# Tuning a nanobody against an arabinanase C-terminal domain-containing protein

The target was an extracellular endo-alpha-(1->5)-L-arabinanase C-terminal domain-containing protein from Gammaproteobacteria, possibly just one domain of it.

Target sequence: MKKALTILLSMLLAGIAHGADLSSASLSGKWTFTHMILDGEKTVPVNLGMEFLPSGEVVNYSRAGKEKNRGNYVIDQGVITYTDKRGPQRWEVKQFDGDTLIVDHKGAEMFFTRP

Starting nanobody (VHH): QVQLQESGGGLVQAGGSLTLSCAVSGLISSIGNVGWFRQAPGKEREFVAAIDWDDGEPYYTDSVKGRFTISRDNAKNTVFLQMNSLKPEDTAVYYCAAMKKDFPFMFTNEAVFDYWGQGTQVTVSS

The predicted pose of the binder on its target:
């Protein structure tokens, strides 16, 4: 009974956004935003760096690798809410395995990899 | 809630220069990036250049790197495209476009640009 409930609860949490094991700890560190897919069309590779900090901050880097600005993030049930001067954005996590992150934002799939 | 008006198009000889302007008005606080696309006769519209509205970081398609410069005048809410060393293949209608702050990164796919100007013709003669 308890083990069956635990398994069901784990599947429910992972199923909402497929964000199993997504946490501030597991997301922390550097990522490269490589590209986006929208309506089946892949964008040009942009290869922009960003770094999620355990503090809840996000550091965005220029193409030259210098700190550009900072935002904040919150993780809730497979959704990353990213906020900066441009306002909040909700990223629905589609895939996360520690080395690959795929989120959906307004129908665009945004692809991130560890550098 | 955002209006874009291009100006500065015209006829120029190959090797010449031209500056396009895009005046941005309306709900400016909602804008993420502003850029230029172009469409030659019988071709699909293609990305040319864009500038990050907040920090001024420019992005260019490969065919214009070193010849075109995108810049912004924050006080006038105007984006400029300085086009140098123009070639006949640069002949096109040039469109100013803007995207909402919904995306934190620069994208070059026209589908993510929400606002478009009417276009301005650039013709480069040999």
């Amino acid at each position: 009974m308890k083990k069956a409930l635990t398994i069901l609860l784990s599947m429910l949490l992972a199923g909402i956004a497929h964000g199993a094991d997504l946490s501030s700890a597991s997301l922390s560190g550097k990522w490269t935003f490589t590209h986006m897919i929208l309506d089946g069309e892949k964008t040009v590779p942009v290869n922009l760096g960003m770094e999620f900090l355990p503090s809840g901050e996000v550091v965005n880097y220029s193409r030259a690798g210098k700190e550009k600005n900072r935002g904040n993030y919150v993780i809730d049930q497979g959704v990353i809410t990213y906020t900066d001067k441009r306002g909040p954005q909700r990223w629905e996590v589609k895939q996360f395995d520690g080395d690959t992150l795929i989120v959906d934002h307004k129908g665009a799939e945004m692809f991130f990899t560890r550098p | 809630q955002v209006q874009l008006q291009e100006s500065g198009g015209g006829l120029v000889q190959a090797g010449g220069s031209l500056t396009l302007s895009c005046a941005v008005s309306g709900l400016i606080s909602s804008i993420g990036n502003v850029g230029w696309f172009r469409q030659a006769p019988g071709k699909e519209r293609e990305f040319v250049a864009a500038i990050d509205w907040d920090d001024g970081e420019p992005y260019y398609t490969d065919s214009v790197k070193g010849r075109f410069t995108i810049s912004r005048d924050n006080a006038k809410n105007t984006v400029f495209l300085q086009m140098n060393s123009l070639k006949p293949e640069d002949t096109a209608v040039y469109y100013c476009a803007a995207m909402k702050k919904d995306f934190p990164f620069m994208f070059t796919n026209e589908a993510v640009f929400d606002y478009w100007g009417q276009g301005t013709q650039v013709t480069v003669s040999s």

Numbering is sequential along each chain and follows no antibody scheme. The target site combined hydrophobic strand residues, such as Phe33, Met36, Met50 and Phe112, with charged ones, such as Glu41, Arg63, Lys68 and Lys106. The nanobody met it with CDR2 and CDR3.

All structures and outcomes here were computed rather than measured, and real binding may differ. Each step altered the parent, meaning the best nanobody up to that point.

## Step 1: tyrosine 59 to phenylalanine, phenylalanine 103 to aspartate

Predicted affinity decreased, and no reliable complex emerged. In the parent, Tyr59 in CDR2 rested against target Arg63, while Phe103 in CDR3 lay against target Met36, His105 and Ala108. Aspartate probably suited that largely nonpolar patch poorly, although it was not tested alone.

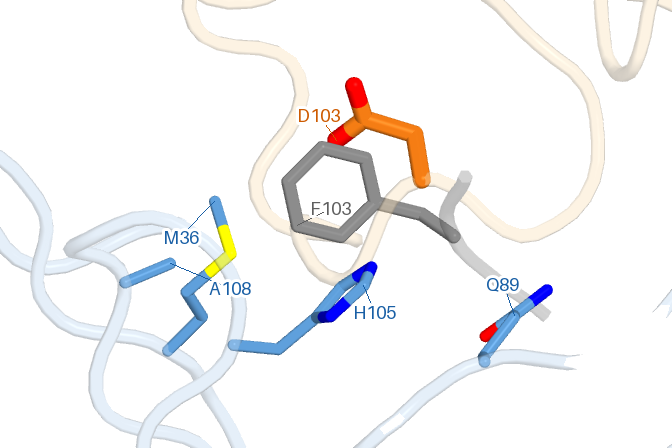
Phenylalanine 103 to aspartate, overlaid on the parent's pose near target Met36, His105 and Ala108, with the old side chain gray, the new one orange and the target blue. Throughout, dashed lines are the polar contacts of just the one model drawn; the description keeps to bonds found in a majority of the models.

## Step 2: phenylalanine 103 to tyrosine, asparagine 109 to aspartate

This CDR3 pair was disfavored by the calculation, which could not place the nanobody with confidence. Tyrosine kept a ring at 103. The parent's Asn109 had hydrogen-bonded to target Glu41, so aspartate may have introduced repulsion, but the two effects could not be separated.

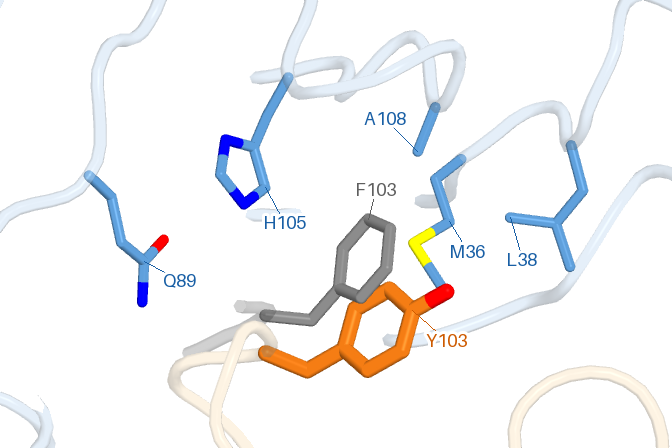
Phenylalanine 103 to tyrosine near target Met36, Leu38, His105 and Ala108.

## Step 3: tyrosine 59 to phenylalanine

Alone, this substitution was predicted to be neutral. Either ring leaned on target Arg63, so the hydroxyl apparently added little in this parent, which was retained. The result also pointed to Asp103 as the likelier problem in step 1.

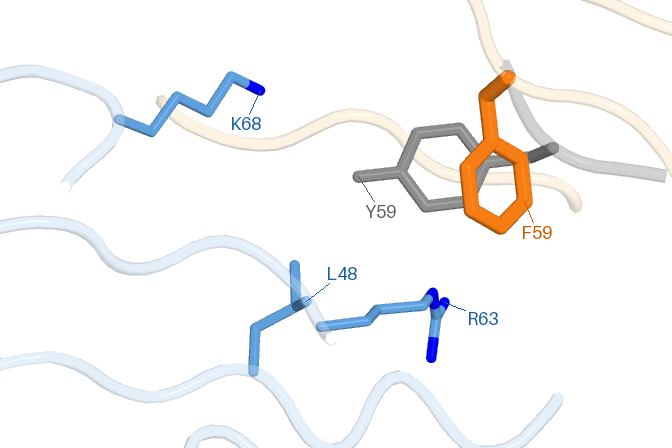
Tyrosine 59 to phenylalanine near target Leu48, Arg63 and Lys68.

## Step 4: phenylalanine 103 to tyrosine, phenylalanine 107 to glutamine

Predicted affinity increased greatly, and both CDR3 substitutions were carried forward. Tyr103 preserved the old packing and the backbone hydrogen bond to target Arg86. It also reached target Lys106, touching it and hydrogen-bonding to its backbone. Gln107 retained only Met36 of the target residues that Phe107 had touched, giving up Phe33 and Thr43.

Elsewhere, nanobody Tyr59 gained a hydrogen bond to the backbone of target Pro45. Nanobody Phe105 exchanged target Met110 for Tyr82 and made a backbone bond to Arg86, while nanobody Asp52 lost its salt bridge to target Lys68. The loops seemed to have resettled, and neither substitution could take sole credit.

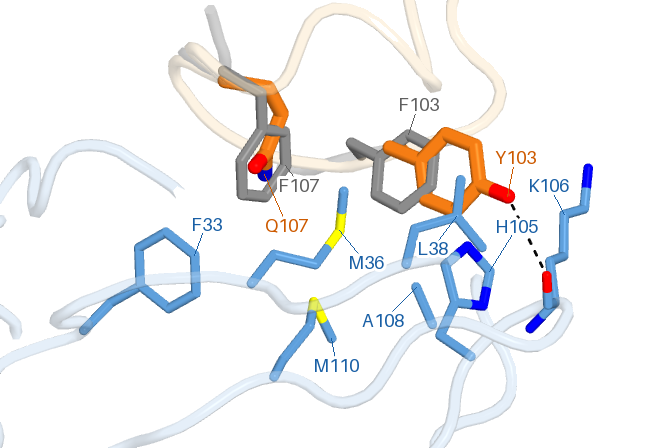
Phenylalanine 103 to tyrosine and phenylalanine 107 to glutamine near target Phe33, Met36, His105 and Lys106.

## Step 5: isoleucine 28 to threonine

The calculation favored this CDR1 substitution, and it joined the parent. Neither residue made lasting contact with the target, so the contacts did not explain the gain.

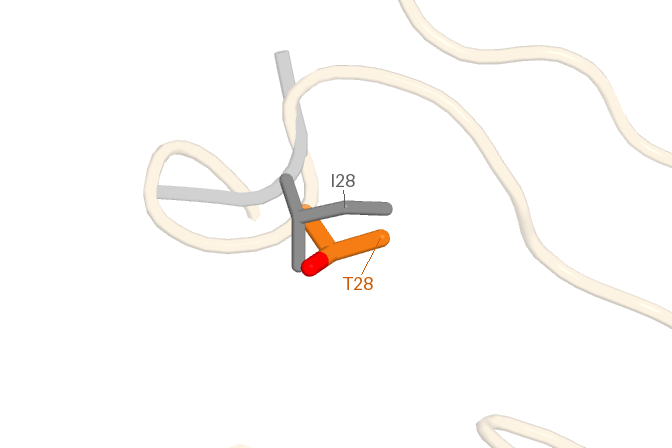
Isoleucine 28 to threonine, with no target residue close enough to draw.

## Step 6: glutamate 57 to arginine

This CDR2 substitution was predicted to be strongly deleterious, leaving no dependable pose. Glu57 had touched target Ser62, hydrogen-bonded to the backbone of Arg63 and formed a salt bridge with Lys68. Reversing its charge presumably removed that anchor and added repulsion from a basic patch.

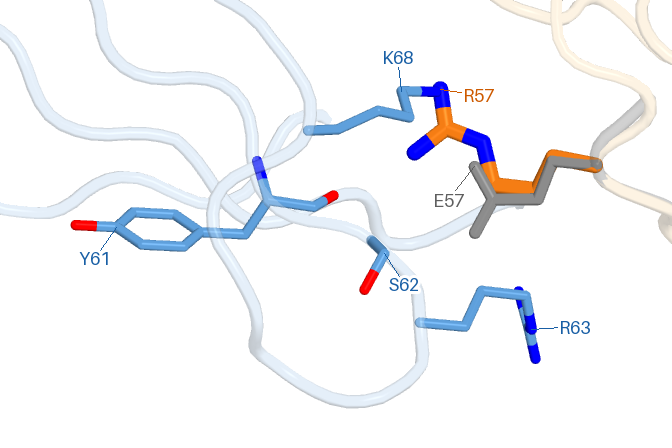
Glutamate 57 to arginine, overlaid on the parent's pose near target Ser62, Arg63 and Lys68.

## Step 7: phenylalanine 105 to tyrosine

Predicted affinity fell sharply. In CDR3, Phe105 had nestled among target Phe33, Met50, Tyr82, Trp91 and Phe112. Tyrosine kept the first two, added Leu48 and hydrogen-bonded to Asn60, but lost the other three aromatics and the backbone bond to Arg86. Satisfying the hydroxyl seemingly shifted the ring within a hydrophobic pocket, at a cost that the new bond did not repay.

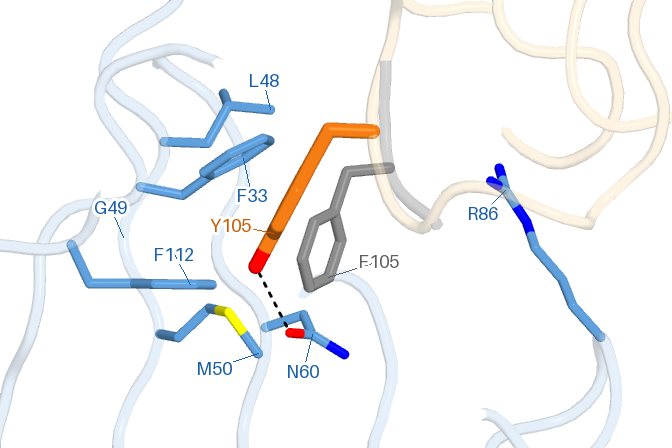
Phenylalanine 105 to tyrosine among target Phe33, Leu48, Met50, Asn60 and Phe112.

## Step 8: asparagine 109 to leucine

The calculation strongly disfavored this CDR3 substitution. Asn109, which in this parent hydrogen-bonded to the backbone of target Met36, gave way to a leucine lying against target Leu38, Glu41 and Thr43. Nanobody Tyr103 also lost its bond to target Lys106. A neutral polar side chain may have supported the loop's arrangement better than extra packing did.

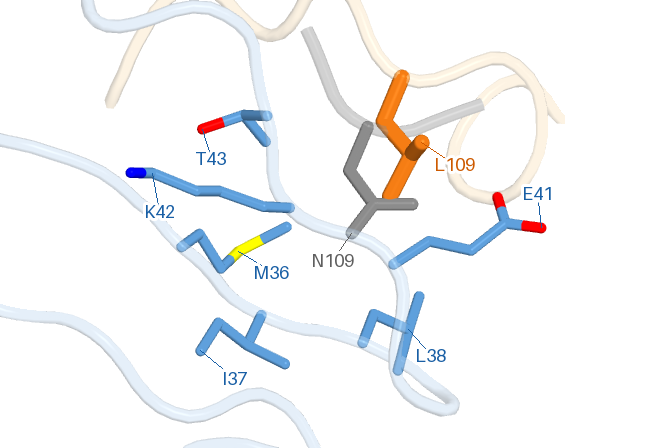
Asparagine 109 to leucine near target Met36, Leu38, Glu41 and Thr43.

## Step 9: glutamate 57 to proline

A large drop in predicted affinity followed, with no trustworthy pose. Proline could not replace glutamate's bonds to target Arg63 and Lys68, and may also have strained CDR2. Since proline is uncharged, losing the acid looked like a problem shared with step 6.

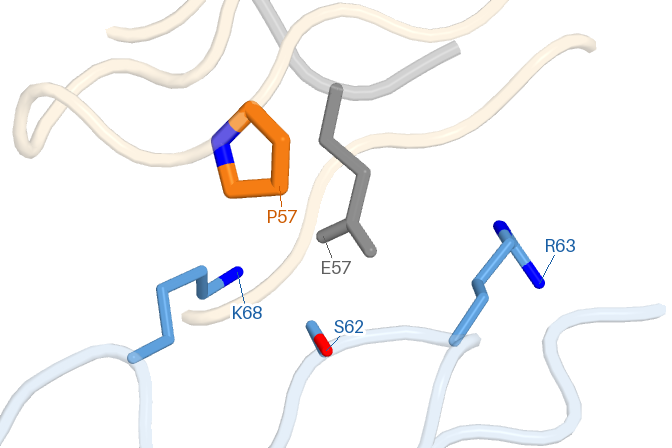
Glutamate 57 to proline near target Ser62, Arg63 and Lys68.

## Step 10: tyrosine 59 to phenylalanine

This time the substitution was predicted to be beneficial, and it was kept. Tyr59 had lain against target Val46 and Arg63, and phenylalanine added Val44. In step 3 the ring had touched only Arg63, so the more hydrophobic side chain probably paid off only once valines were within reach.

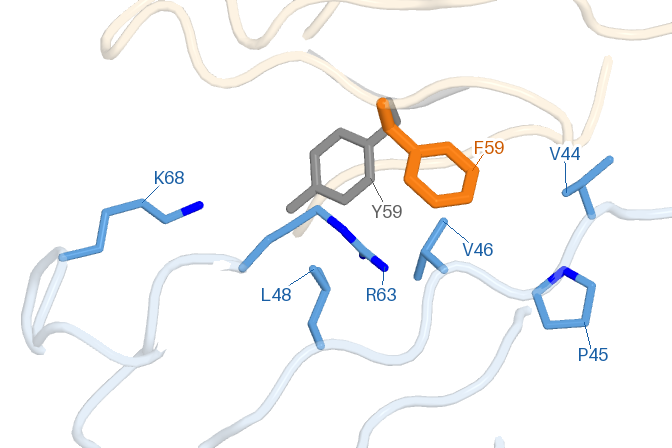
Tyrosine 59 to phenylalanine near target Val44, Pro45, Val46 and Arg63.

## Step 11: aspartate 102 to arginine

Predicted affinity decreased steeply, and the modelled pose became uncertain. Asp102 in CDR3 had made a salt bridge with target Lys106 and a backbone hydrogen bond to target His105. Arginine likely turned attraction to the lysine into repulsion.

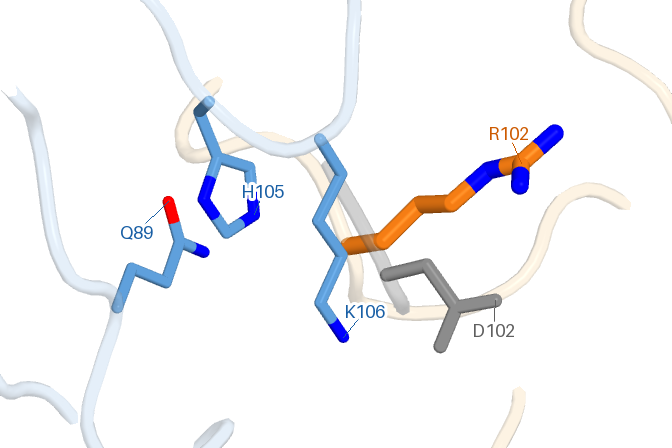
Aspartate 102 to arginine near target Gln89, His105 and Lys106.

## Step 12: asparagine 109 to glycine

Glycine was strongly disfavored by the calculation. Asn109 now only grazed target Met36, Ile37, Leu38, Glu41 and Thr43, whereas glycine made a backbone hydrogen bond to Thr43. Nanobody Asp102 and Pro104 gained packing, but Gly32, Asp54 and Asp55 lost contacts with target Arg86, Lys85 and Lys68, respectively. These distant changes suggested that asparagine helped position the loops.

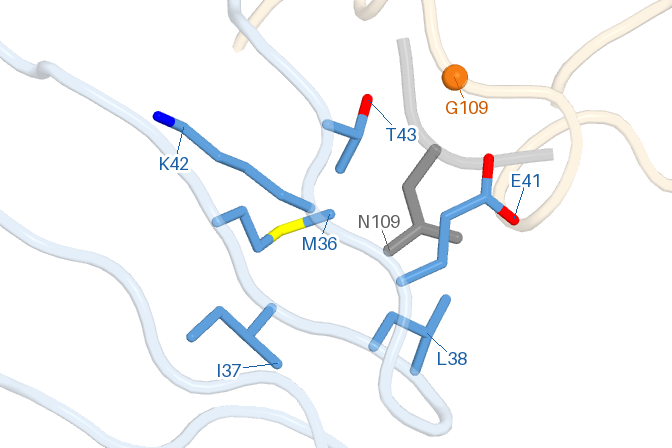
Asparagine 109 to glycine near target Met36, Leu38, Glu41 and Thr43.

## Step 13: glutamate 57 to tryptophan, lysine 101 to leucine

Together, these were predicted to be highly deleterious, and no convincing complex formed. Tryptophan removed the acid that paired with target Lys68, while leucine replaced a CDR3 lysine resting on target Arg86. The earlier results at 57 made tryptophan a plausible cause, though leucine's share remained unknown.

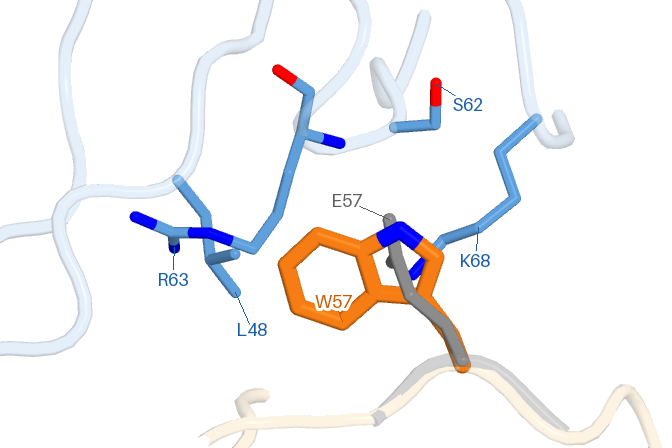
Glutamate 57 to tryptophan, overlaid on the parent's pose near target Ser62, Arg63 and Lys68.

## Step 14: asparagine 109 to aspartate

On its own, aspartate greatly decreased predicted affinity and left the pose unresolved. It closely matched asparagine's shape but brought a negative charge near target Glu41, a likely source of repulsion. This substitution could therefore have accounted for the decrease in step 2.

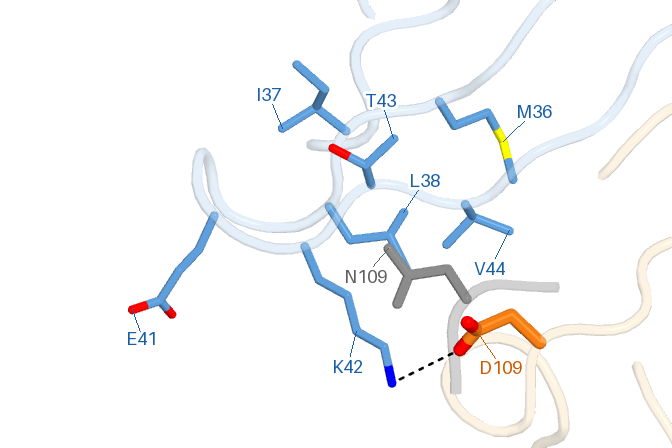
Asparagine 109 to aspartate near target Leu38, Glu41 and Thr43.

## Step 15: phenylalanine 59 to tyrosine, tyrosine 103 to phenylalanine

The calculation heavily disfavored this double reversion. Tyr59 hydrogen-bonded to the backbone of target Pro45 but lost Val44. Phe103 still lay against target Met36, His105 and Ala108, but lost both the packing and the hydrogen bond with Lys106. The drop exceeded the gain in step 10, hinting that the hydroxyl at 103 mattered too, although it was not isolated.

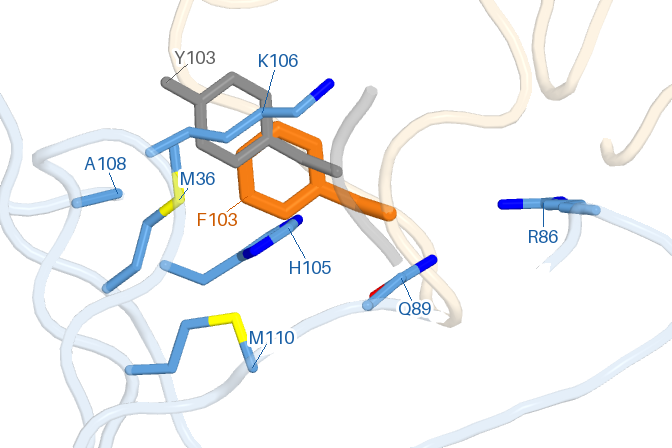
Tyrosine 103 to phenylalanine near target Met36, His105, Lys106 and Ala108.

## Step 16: alanine 111 to arginine

This CDR3 substitution was predicted to be neutral and was not kept. Arginine preserved alanine's contact with target Leu38 and added salt bridges to Asp39 and Glu41. The costs of shedding water and ordering a long side chain may have cancelled their benefit.

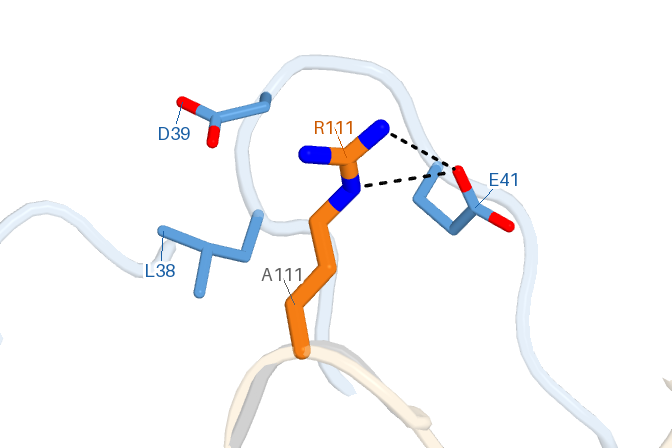
Alanine 111 to arginine near target Leu38, Asp39 and Glu41.

## The final design

The best design came from step 10 and carried Thr28, Phe59, Tyr103 and Gln107. Its predicted affinity was far higher than the starting nanobody's, and its interface was modelled with confidence.

Final nanobody: QVQLQESGGGLVQAGGSLTLSCAVSGLTSSIGNVGWFRQAPGKEREFVAAIDWDDGEPFYTDSVKGRFTISRDNAKNTVFLQMNSLKPEDTAVYYCAAMKKDYPFMQTNEAVFDYWGQGTQVTVSS

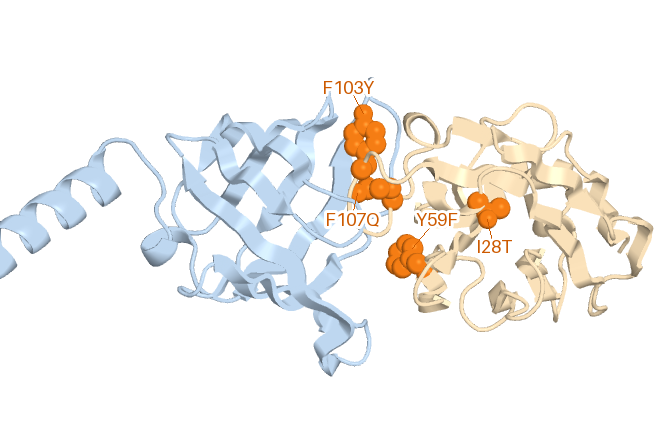
The final complex, with the target pale blue, the nanobody pale orange and the side chains that differ from the start as orange spheres.

## What this target wants

The predictions favored a hydrophobic center flanked by acids. Nanobody Phe105 filled the pocket formed by target Phe33, Leu48, Met50, Tyr82, Trp91 and Phe112. Nanobody Glu57 and Asp102 paired with target Lys68 and Lys106, supported by Asp52, Asp54 and Asp55, which met target Arg86, Lys85 and Lys68, respectively.

Tyrosine at nanobody position 103, bonding to the backbone of target Lys106, was favored together with glutamine at 107. Phenylalanine was preferred at 59 once it could reach the target's valines, and threonine at 28 for reasons that stayed unclear.

The calculations argued against removing or reversing the charge at 57, reversing it at 102, adding a hydroxyl at 105, and probably placing an acid at 103. Asparagine at 109 outperformed leucine, glycine and aspartate despite its light contact, while extra salt bridges from 111 brought no predicted gain.